# Interface mutations in a minibinder against a Bacillales OsmC/Ohr family protein

An arginine in the middle of a strongly basic helical face marked the site on the target, an OsmC/Ohr family protein from Bacillales. A helical minibinder of 67 residues was mutated against it, and each candidate was compared with the best design so far, termed the template. All structures and binding effects described here were computed, and none was measured experimentally.

Target sequence: MQHKFSMNLSWSQGRNGTGNLSATHLKTHVSIPREMNGPGIGTNPDEMLLGASATCYLITFAALLENSKIPVVTLSMEAEGFVDVTDGVFTYEKIIHKPNVKVAHLTEREERRINRLAHKAEQTCMISKALKGNVQIECHLQIEHTTDGQPSTSTI

Starting binder sequence: GPDDSEFSEAALEEMRDLFAALFESGVATDDQLDQVETIIFNYSMYGTVTASEGLRRIREIIRRARQ

The two are predicted to dock like this:
């Protein structure tokens, strides 16, 4: 079975112009980013690829955590994309996924499980698989504890 | 189960409960836990495993872990 997604785009003027992108739920202006000496209006392909990669990773990781019944308080993520420019050629080289999992309490076994799930999410994510062999993808997991660093007081 | 052709929330929760019990028992290796996680994910996200086949495989992993 195949699922189809559709999008319409339009563009006004040349390099310093802007465009419109419209899908069922995604609607935005687009232009060449300032990092590539463009107007920096709306979003751009570099952010959209990064967003697709990060969203797919986070959805996958959230599902794995739920299936393992990890007591997640919050799940959030930062992501970074790296574009090389050599002899005027732009190459999307690397994406770093930086997930952050906040938990109320965690045993060492549960922490080890979360680390394994973070790597499994990278291997499982559909977009990461589509990029494999072309863009290097790394996962830098951070685990936060709501009681981390709180001193325990011993009695007797 | 009676109808394996459709997604079942009850079957998914049963698989999650089996994972939690296996994890709590302390008898499974990390690789065995990974195998159970893969079965649950394939059922819930990809639909590449039926509910009855997923439960059968998970129960077999549990049986082997307890030997």
């Amino acid at each position: 079975m195949q699922h189809k997604f559709s999008m319409n785009l339009s563009w006004s003027q040349g390099r310093n112009g802007t465009g419109n992108l419209s899908a069922t739920h995604l609607k935005t202006h687009v232009s060449i980013p300032r990092e590539m000496n463009g107007p920096g209006i709306g979003t751009n392909p570099d952010e959209m690829l990064l967003g697709a990669s990060a969203t797919c990773y986070l959805i996958t990781f959230a599902a794995l955590l739920e299936n393992s019944k990890i007591p997640v308080v919050t799940l959030s993520m930062e992501a970074e994309g790296f574009v090389d420019v050599t002899d005027g050629v732009f190459t999307y080289e690397k994406i770093i996924h930086k997930p952050n999992v906040k938990v109320a309490h965690l045993t060492e076994r549960e922490e080890r499980r979360i680390n394994r799930l973070a790597h499994k999410a990278e291997q499982t994510c559909m977009i990461s698989k589509a990029l494999k062999g072309n863009v290097q993808i790394e996962c830098h997991l951070q685990i936060e504890h709501t009681t981390d660093g709180q001193p325990s007081t011993s009695t007797i | 189960g009676p109808d394996d052709s459709e997604f079942s929330e009850a079957a998914l929760e049963e698989m999650r409960d089996l994972f939690a019990a296996l994890f709590e028992s302390g008898v499974a290796t990390d690789d065995q836990l990974d195998q159970v996680e893969t079965i649950i994910f394939n059922y819930s996200m990809y639909g590449t495993v039926t509910a009855s086949e997923g439960l059968r495989r998970i129960r077999e992993i549990i049986r082997r872990a307890r030997q």

## 1. Asp30 to Trp, Phe41 to Glu, Met45 to Asp

Binder Asp30 formed a salt bridge with target Arg112, Phe41 rested on the target patch of Thr60, Ala63, Leu64 and Thr124, and Met45 grazed target Ile59 and Ala63. Predicted affinity fell sharply. No reliable pose emerged, possibly because a carboxylate suited the uncharged patch poorly.

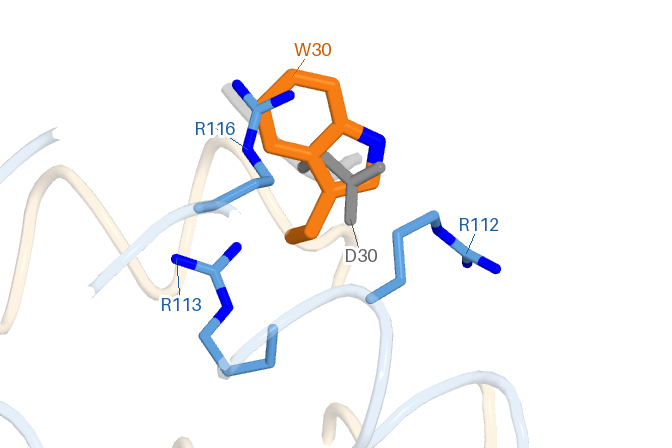
Asp30 to Trp, overlaid on the template pose, with the old side chain gray, the new one orange and target Arg112, Arg113 and Arg116 blue. The close-ups each come from a single predicted structure, whose polar contacts are dashed; only those that persist from model to model count as bonds in the text.

## 2. Arg16 to Ser, Asp34 to Trp, Phe41 to Tyr

Binder Arg16 paired with target Glu66, Asp34 paired with target Arg113 and Arg116, and Phe41 covered the uncharged patch. The candidate ranked far lower and could not be placed with confidence. Lost charge pairing seemed a likelier cause than the added hydroxyl.

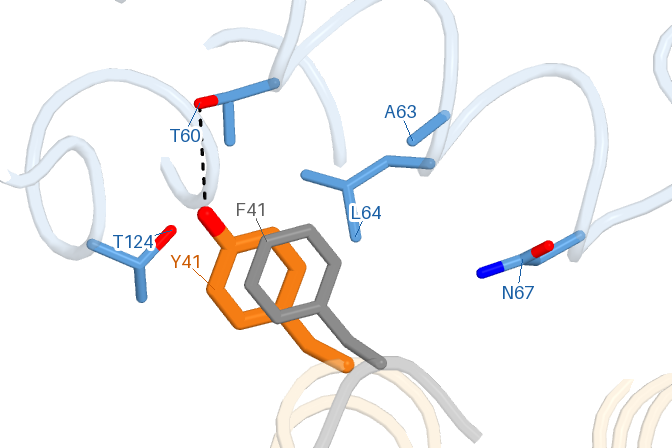
Phe41 to Tyr beside target Thr60, Ala63, Leu64 and Thr124.

## 3. Asp30 to Leu, Tyr46 to Phe

Binder Asp30 lay among target Arg112, Arg113 and Arg116, while Tyr46 only brushed target Thr124. The modelled interface deteriorated severely, leaving no dependable pose. Leucine probably made a poor neighbour for the arginines, although its effect was not isolated.

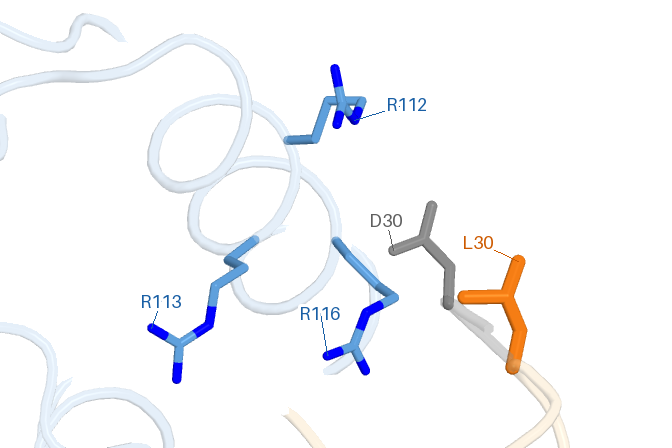
Asp30 to Leu near target Arg112, Arg113 and Arg116.

## 4. Arg16 to Val, Asp17 to Pro

On the binder's first helix, Arg16 and Asp17 formed salt bridges with target Glu66 and Lys69, respectively. Predicted affinity decreased greatly, and the binder's placement became uncertain. Both charges were gone, and proline may also have distorted the helix.

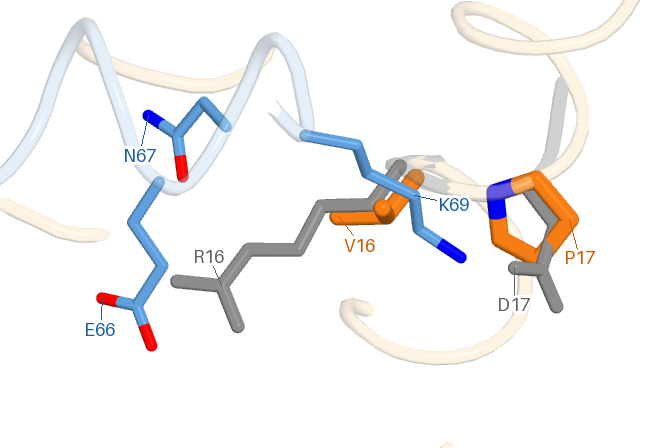
Arg16 to Val and Asp17 to Pro, overlaid on the template pose, with target Glu66, Asn67 and Lys69.

## 5. Leu33 to Glu, Ile40 to Ala, Phe41 to Gly

Along the binder's second helix, Leu33 touched target Arg113, Ile40 touched target Asn67, and Phe41 covered the uncharged patch. These mutations were expected to reduce affinity substantially. No convincing complex formed, plausibly because so much nonpolar surface was removed.

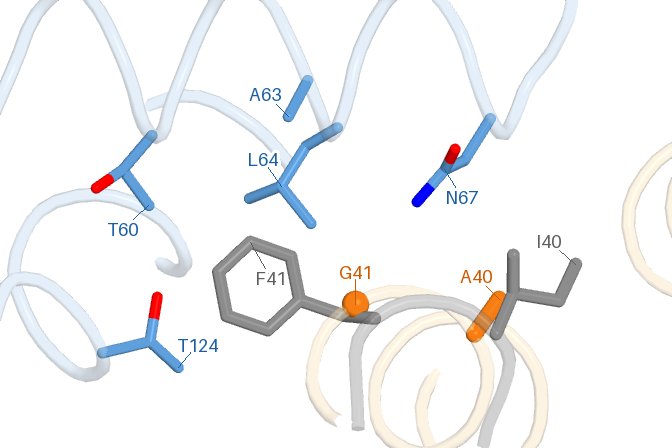
Phe41 to Gly and Ile40 to Ala facing target Thr60, Ala63, Leu64, Asn67 and Thr124.

## 6. Leu33 to Asp, Glu37 to Phe, Ile40 to His

Binder Glu37 hydrogen-bonded to target Ser68, flanked by Leu33 against target Arg113 and Ile40 against target Asn67. This combination ranked far lower and lacked a credible pose. Phenylalanine could not replace the hydrogen bonds, which may have contributed.

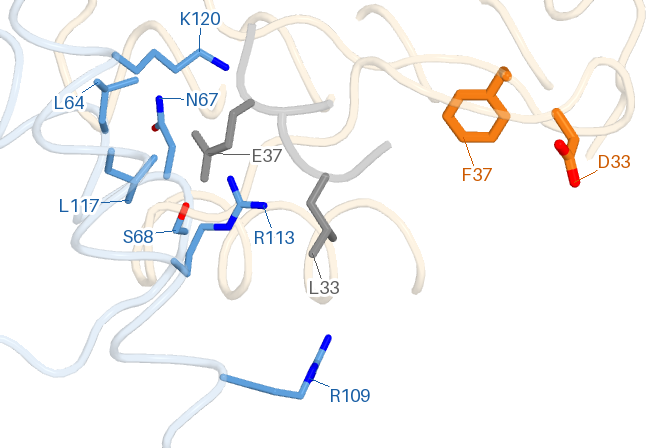
Glu37 to Phe and Leu33 to Asp, overlaid on the template pose, with target Ser68, Arg113, Leu117 and Lys120.

## 7. Thr38 to Ser, Gly54 to Ala

Binder Thr38 hydrogen-bonded to target Lys120, whereas Gly54, on the third helix, had no lasting target contact. Predicted affinity was essentially unchanged, and the template was kept. Serine preserved the bond, suggesting that a hydroxyl sufficed.

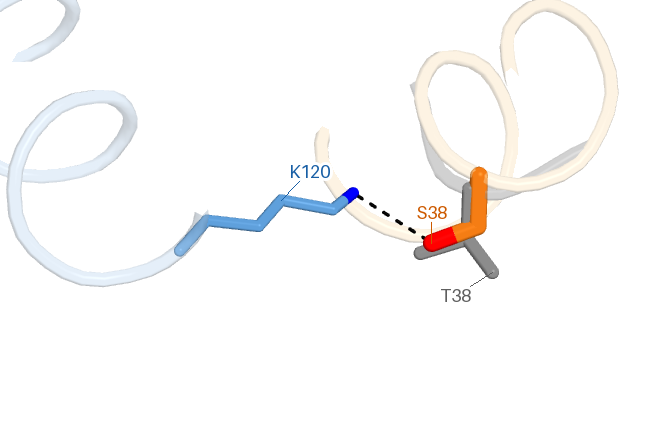
Thr38 to Ser beside target Lys120.

## 8. Glu13 to Gln, Asp34 to Thr, Ile40 to Leu

Binder Glu13 paired with target Lys69, Asp34 paired with target Arg113 and Arg116, and Ile40 leaned on target Asn67. Predicted affinity fell steeply, with no trustworthy pose. Removing two acids probably weakened attraction to the basic surface.

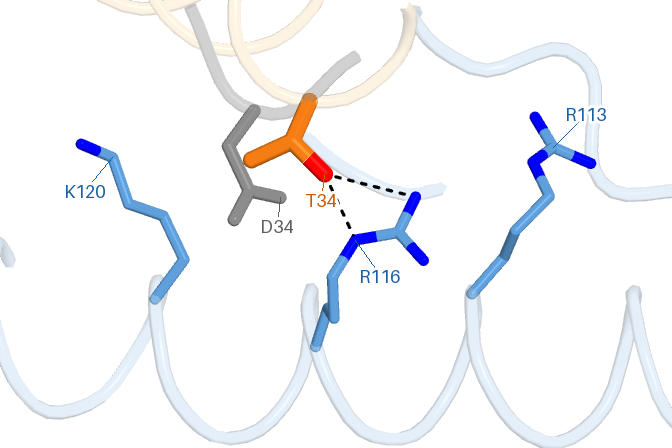
Asp34 to Thr near target Arg113, Arg116 and Lys120.

## 9. Phe19 to Asn, Gln35 to Glu

Binder Phe19 lay against target Ser68, and Gln35 made no persistent target contact. Predicted affinity rose greatly, and this candidate became the template.

Asn19 hydrogen-bonded to target Ser68, Arg113 and the Asn67 backbone, while Glu35 still had no steady partner. Salt bridges also shifted: binder Glu37 gained target Arg113, binder Asp34 exchanged Arg113 for target Lys120, and binder Asp30 and Asp31 lost their bridges to target Arg112 and Arg116, respectively. A small amide apparently suited this polar spot better than a phenyl ring, although the added charge of Glu35 may also have helped.

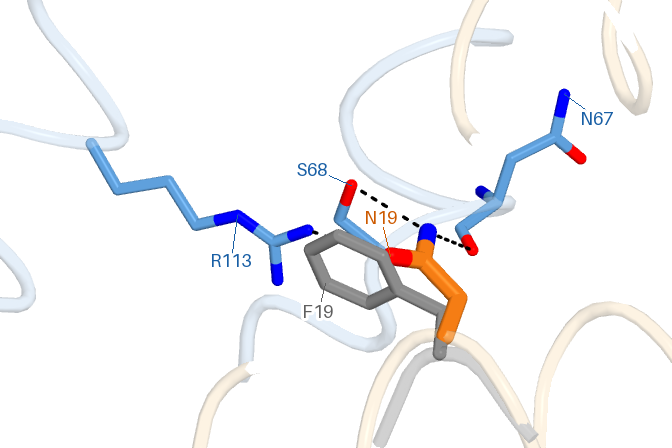
Phe19 to Asn among target Asn67, Ser68 and Arg113.

## 10. Arg16 to Gln, Asn19 to Tyr, Glu37 to Asn

Binder Arg16 paired with target Glu66, Asn19 held the new hydrogen bonds, and Glu37 bridged target Arg113 and Arg116. The modelled interface deteriorated. Gln16 still bonded to target Asn67, and Tyr19 and Asn37 to target Arg113, but neutral contacts seemingly could not offset the lost salt bridges.

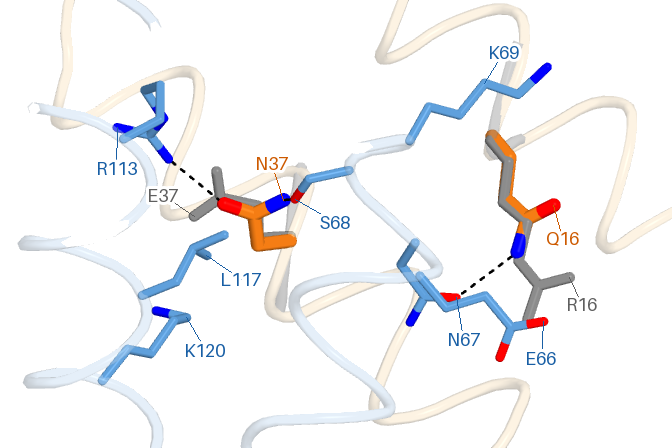
Glu37 to Asn and Arg16 to Gln with target Glu66, Asn67, Ser68 and Arg113.

## 11. Phe41 to Tyr, Ser44 to Glu

Binder Phe41 occupied the uncharged patch, and Ser44 skimmed target Asn67. The candidate ranked about level and was not adopted. Tyr41 retained the packing. Glu44 hydrogen-bonded to Asn67 but approached target Glu66, where repulsion may have cancelled any gain.

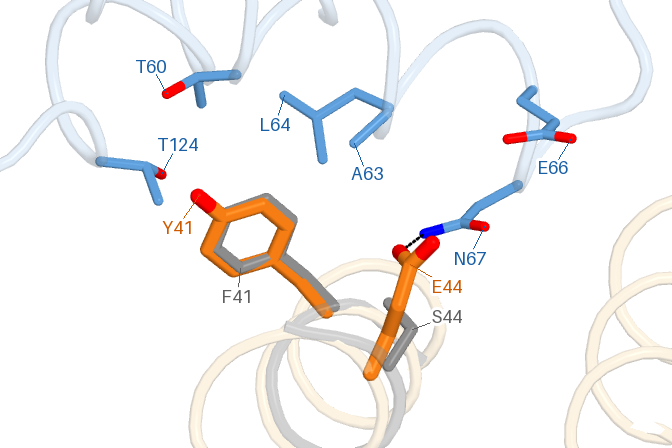
Phe41 to Tyr and Ser44 to Glu near target Thr60, Leu64, Glu66 and Asn67.

## 12. Arg16 to Gln, Phe23 to Glu, Ser44 to Gln

Binder Phe23 nestled against target Arg109, Glu110 and Arg113, Arg16 paired with target Glu66, and Ser44 scarcely reached target Asn67. A large decrease in predicted affinity followed, and the pose was unresolved. Placing an acid near Glu110 may have compounded the loss of the ring and the salt bridge.

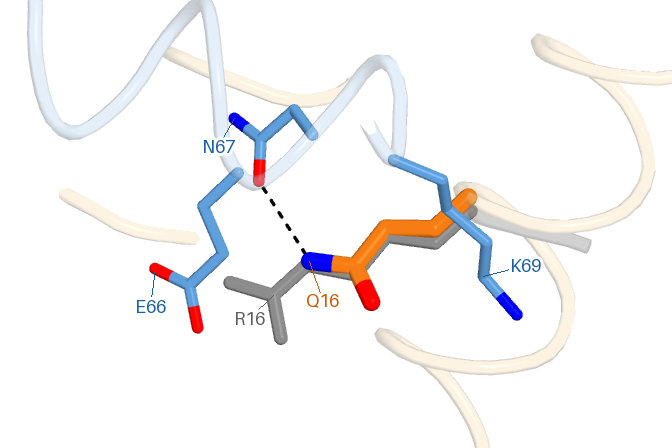
Arg16 to Gln beside target Glu66, Asn67 and Lys69.

## 13. Phe23 to Val, Glu37 to Asp

Binder Phe23 and Glu37 both engaged target Arg113, through packing and charge respectively. Shortening both was expected to reduce affinity severely. No reliable placement remained, perhaps because the smaller side chains reached the target helix less well.

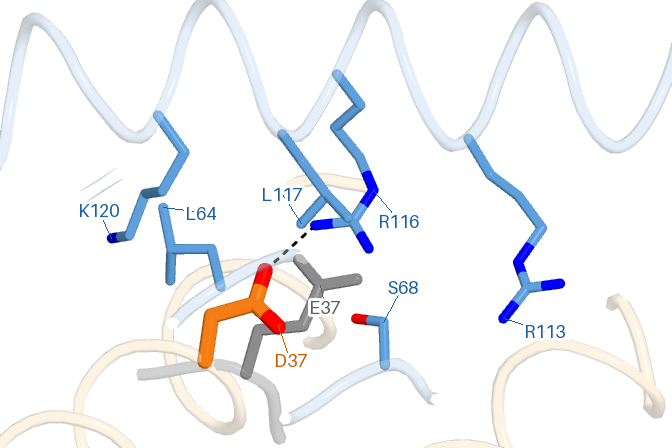
Glu37 to Asp near target Ser68, Arg113, Arg116 and Leu117.

## 14. Arg16 to Gln, Glu37 to Asp

Binder Arg16 paired with target Glu66, while Glu37 contacted target Arg113, Arg116, Leu117 and Lys120. Predicted affinity decreased. Asp37 kept the Arg113 salt bridge but lost Arg116 and Leu117, and Gln16 lost Glu66. Either could explain the decline, and its smaller size suggested that losing Phe23 had mattered in candidates 12 and 13.

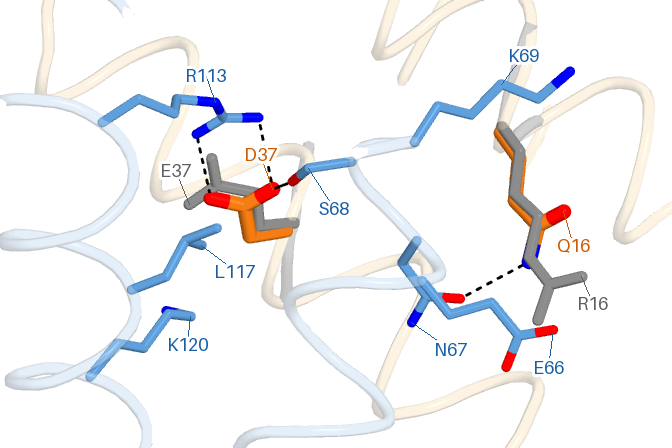
Glu37 to Asp and Arg16 to Gln with target Glu66, Asn67, Arg113 and Leu117.

## 15. Phe23 to Asn, Glu24 to His, Ile40 to Ser

Binder Phe23 lay along the target's basic helix, Glu24 sat near the like-charged target Glu110, and Ile40 touched target Asn67. The candidate ranked far lower, without a well-defined pose. Lost nonpolar packing presumably outweighed any relief of repulsion.

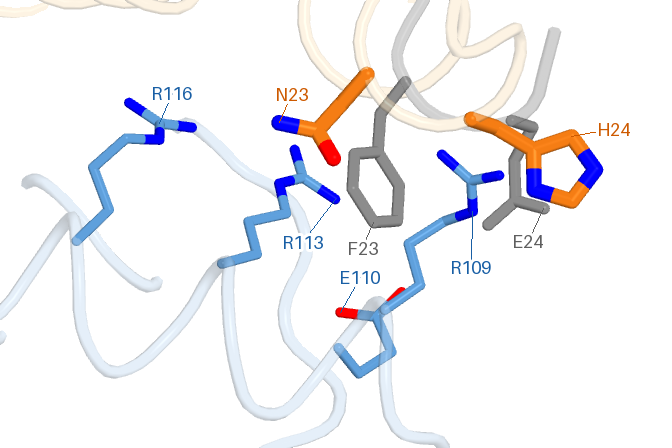
Phe23 to Asn and Glu24 to His facing target Arg109, Glu110 and Arg113.

## 16. Phe23 to Tyr, Asp34 to Glu

Binder Phe23 contacted target Arg109, Glu110 and Arg113, and Asp34 bridged target Arg116 and Lys120. Predicted affinity fell. Tyr23 added hydrogen bonds to the target backbone but no longer packed against Glu110, while Glu34 retained only Lys120. Either larger side chain may have disturbed a close fit.

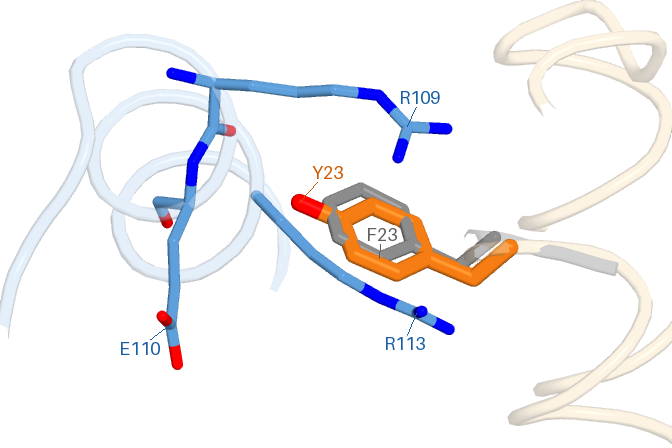
Phe23 to Tyr beside target Arg109, Glu110 and Arg113.

## 17. Asn19 to Ala, Glu37 to Asp, Phe41 to Tyr

Binder Asn19 bonded to target Asn67, Ser68 and Arg113, Glu37 bridged two target arginines, and Phe41 covered the uncharged patch. The modelled interface deteriorated. Ala19 had no stable contact, and Asp37 again missed target Arg116 and Leu117. These losses were the probable cause, since Tyr41 packed as before.

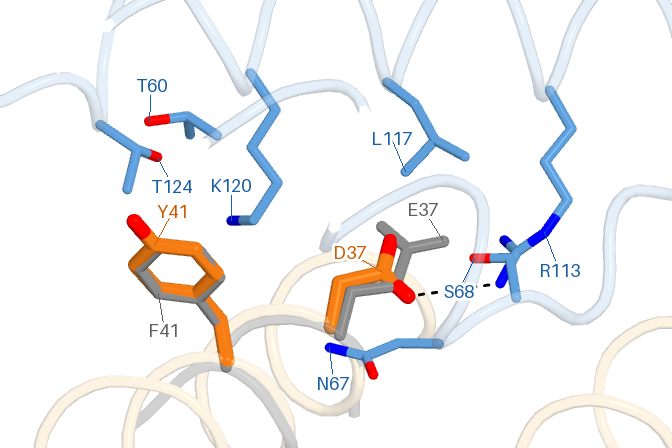
Phe41 to Tyr and Glu37 to Asp with target Thr60, Arg113, Leu117 and Thr124.

## 18. Leu33 to Phe, Phe41 to Tyr, Asn42 to Asp

In the template, Leu33 only grazed target Arg113 and Arg116, Phe41 lay on the uncharged patch, and Asn42 had no steady target partner. Predicted affinity increased, and all three mutations were carried forward.

Phe33 settled against Arg113, Tyr41 added a hydrogen bond to target Thr60, and Asp42 made no lasting contact. Aromatic rings often pair favourably with arginine, so Phe33 plausibly contributed, but its effect was not separated from the new bond or the extra negative charge.

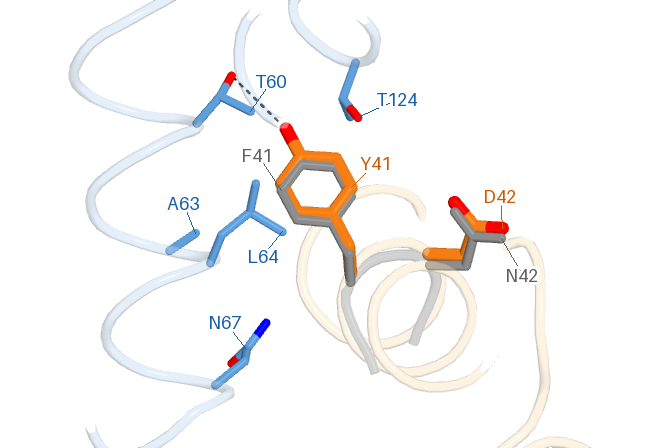
Phe41 to Tyr and Asn42 to Asp with target Thr60, Ala63, Leu64 and Thr124.

## Final design and target preferences

Candidate 18 was the best overall, ranking far higher than the starting design with a confidently predicted interface. It carried Phe19 to Asn, Leu33 to Phe, Gln35 to Glu, Phe41 to Tyr and Asn42 to Asp.

Final binder sequence: GPDDSEFSEAALEEMRDLNAALFESGVATDDQFDEVETIIYDYSMYGTVTASEGLRRIREIIRRARQ

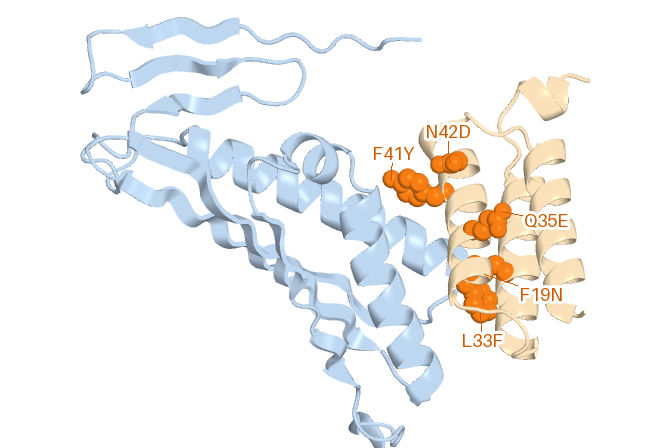
The final complex, with the target pale blue, the binder pale orange and side chains that differ from the start as orange spheres.

The predictions favoured matched charges around a small polar centre, although no mutation was tested alone. On the binder's first helix, this meant arginine at 16 for target Glu66, acids at 13 and 17 for target Lys69, and asparagine at 19 for target Asn67, Ser68 and Arg113. On the second, aspartates at 30 and 34, glutamate at 37 and a hydroxyl at 38 faced the target's basic helix. Nonpolar packing came from binder Phe23 and Phe33 against target Arg113, Ile40 against target Asn67, and phenylalanine or tyrosine at 41 on the uncharged patch.

The predictions disfavoured combinations that neutralised the paired charges, lengthened the acid at 34, shortened the one at 37, replaced Asn19 or Phe23, removed the ring at 41, or put proline into the first helix.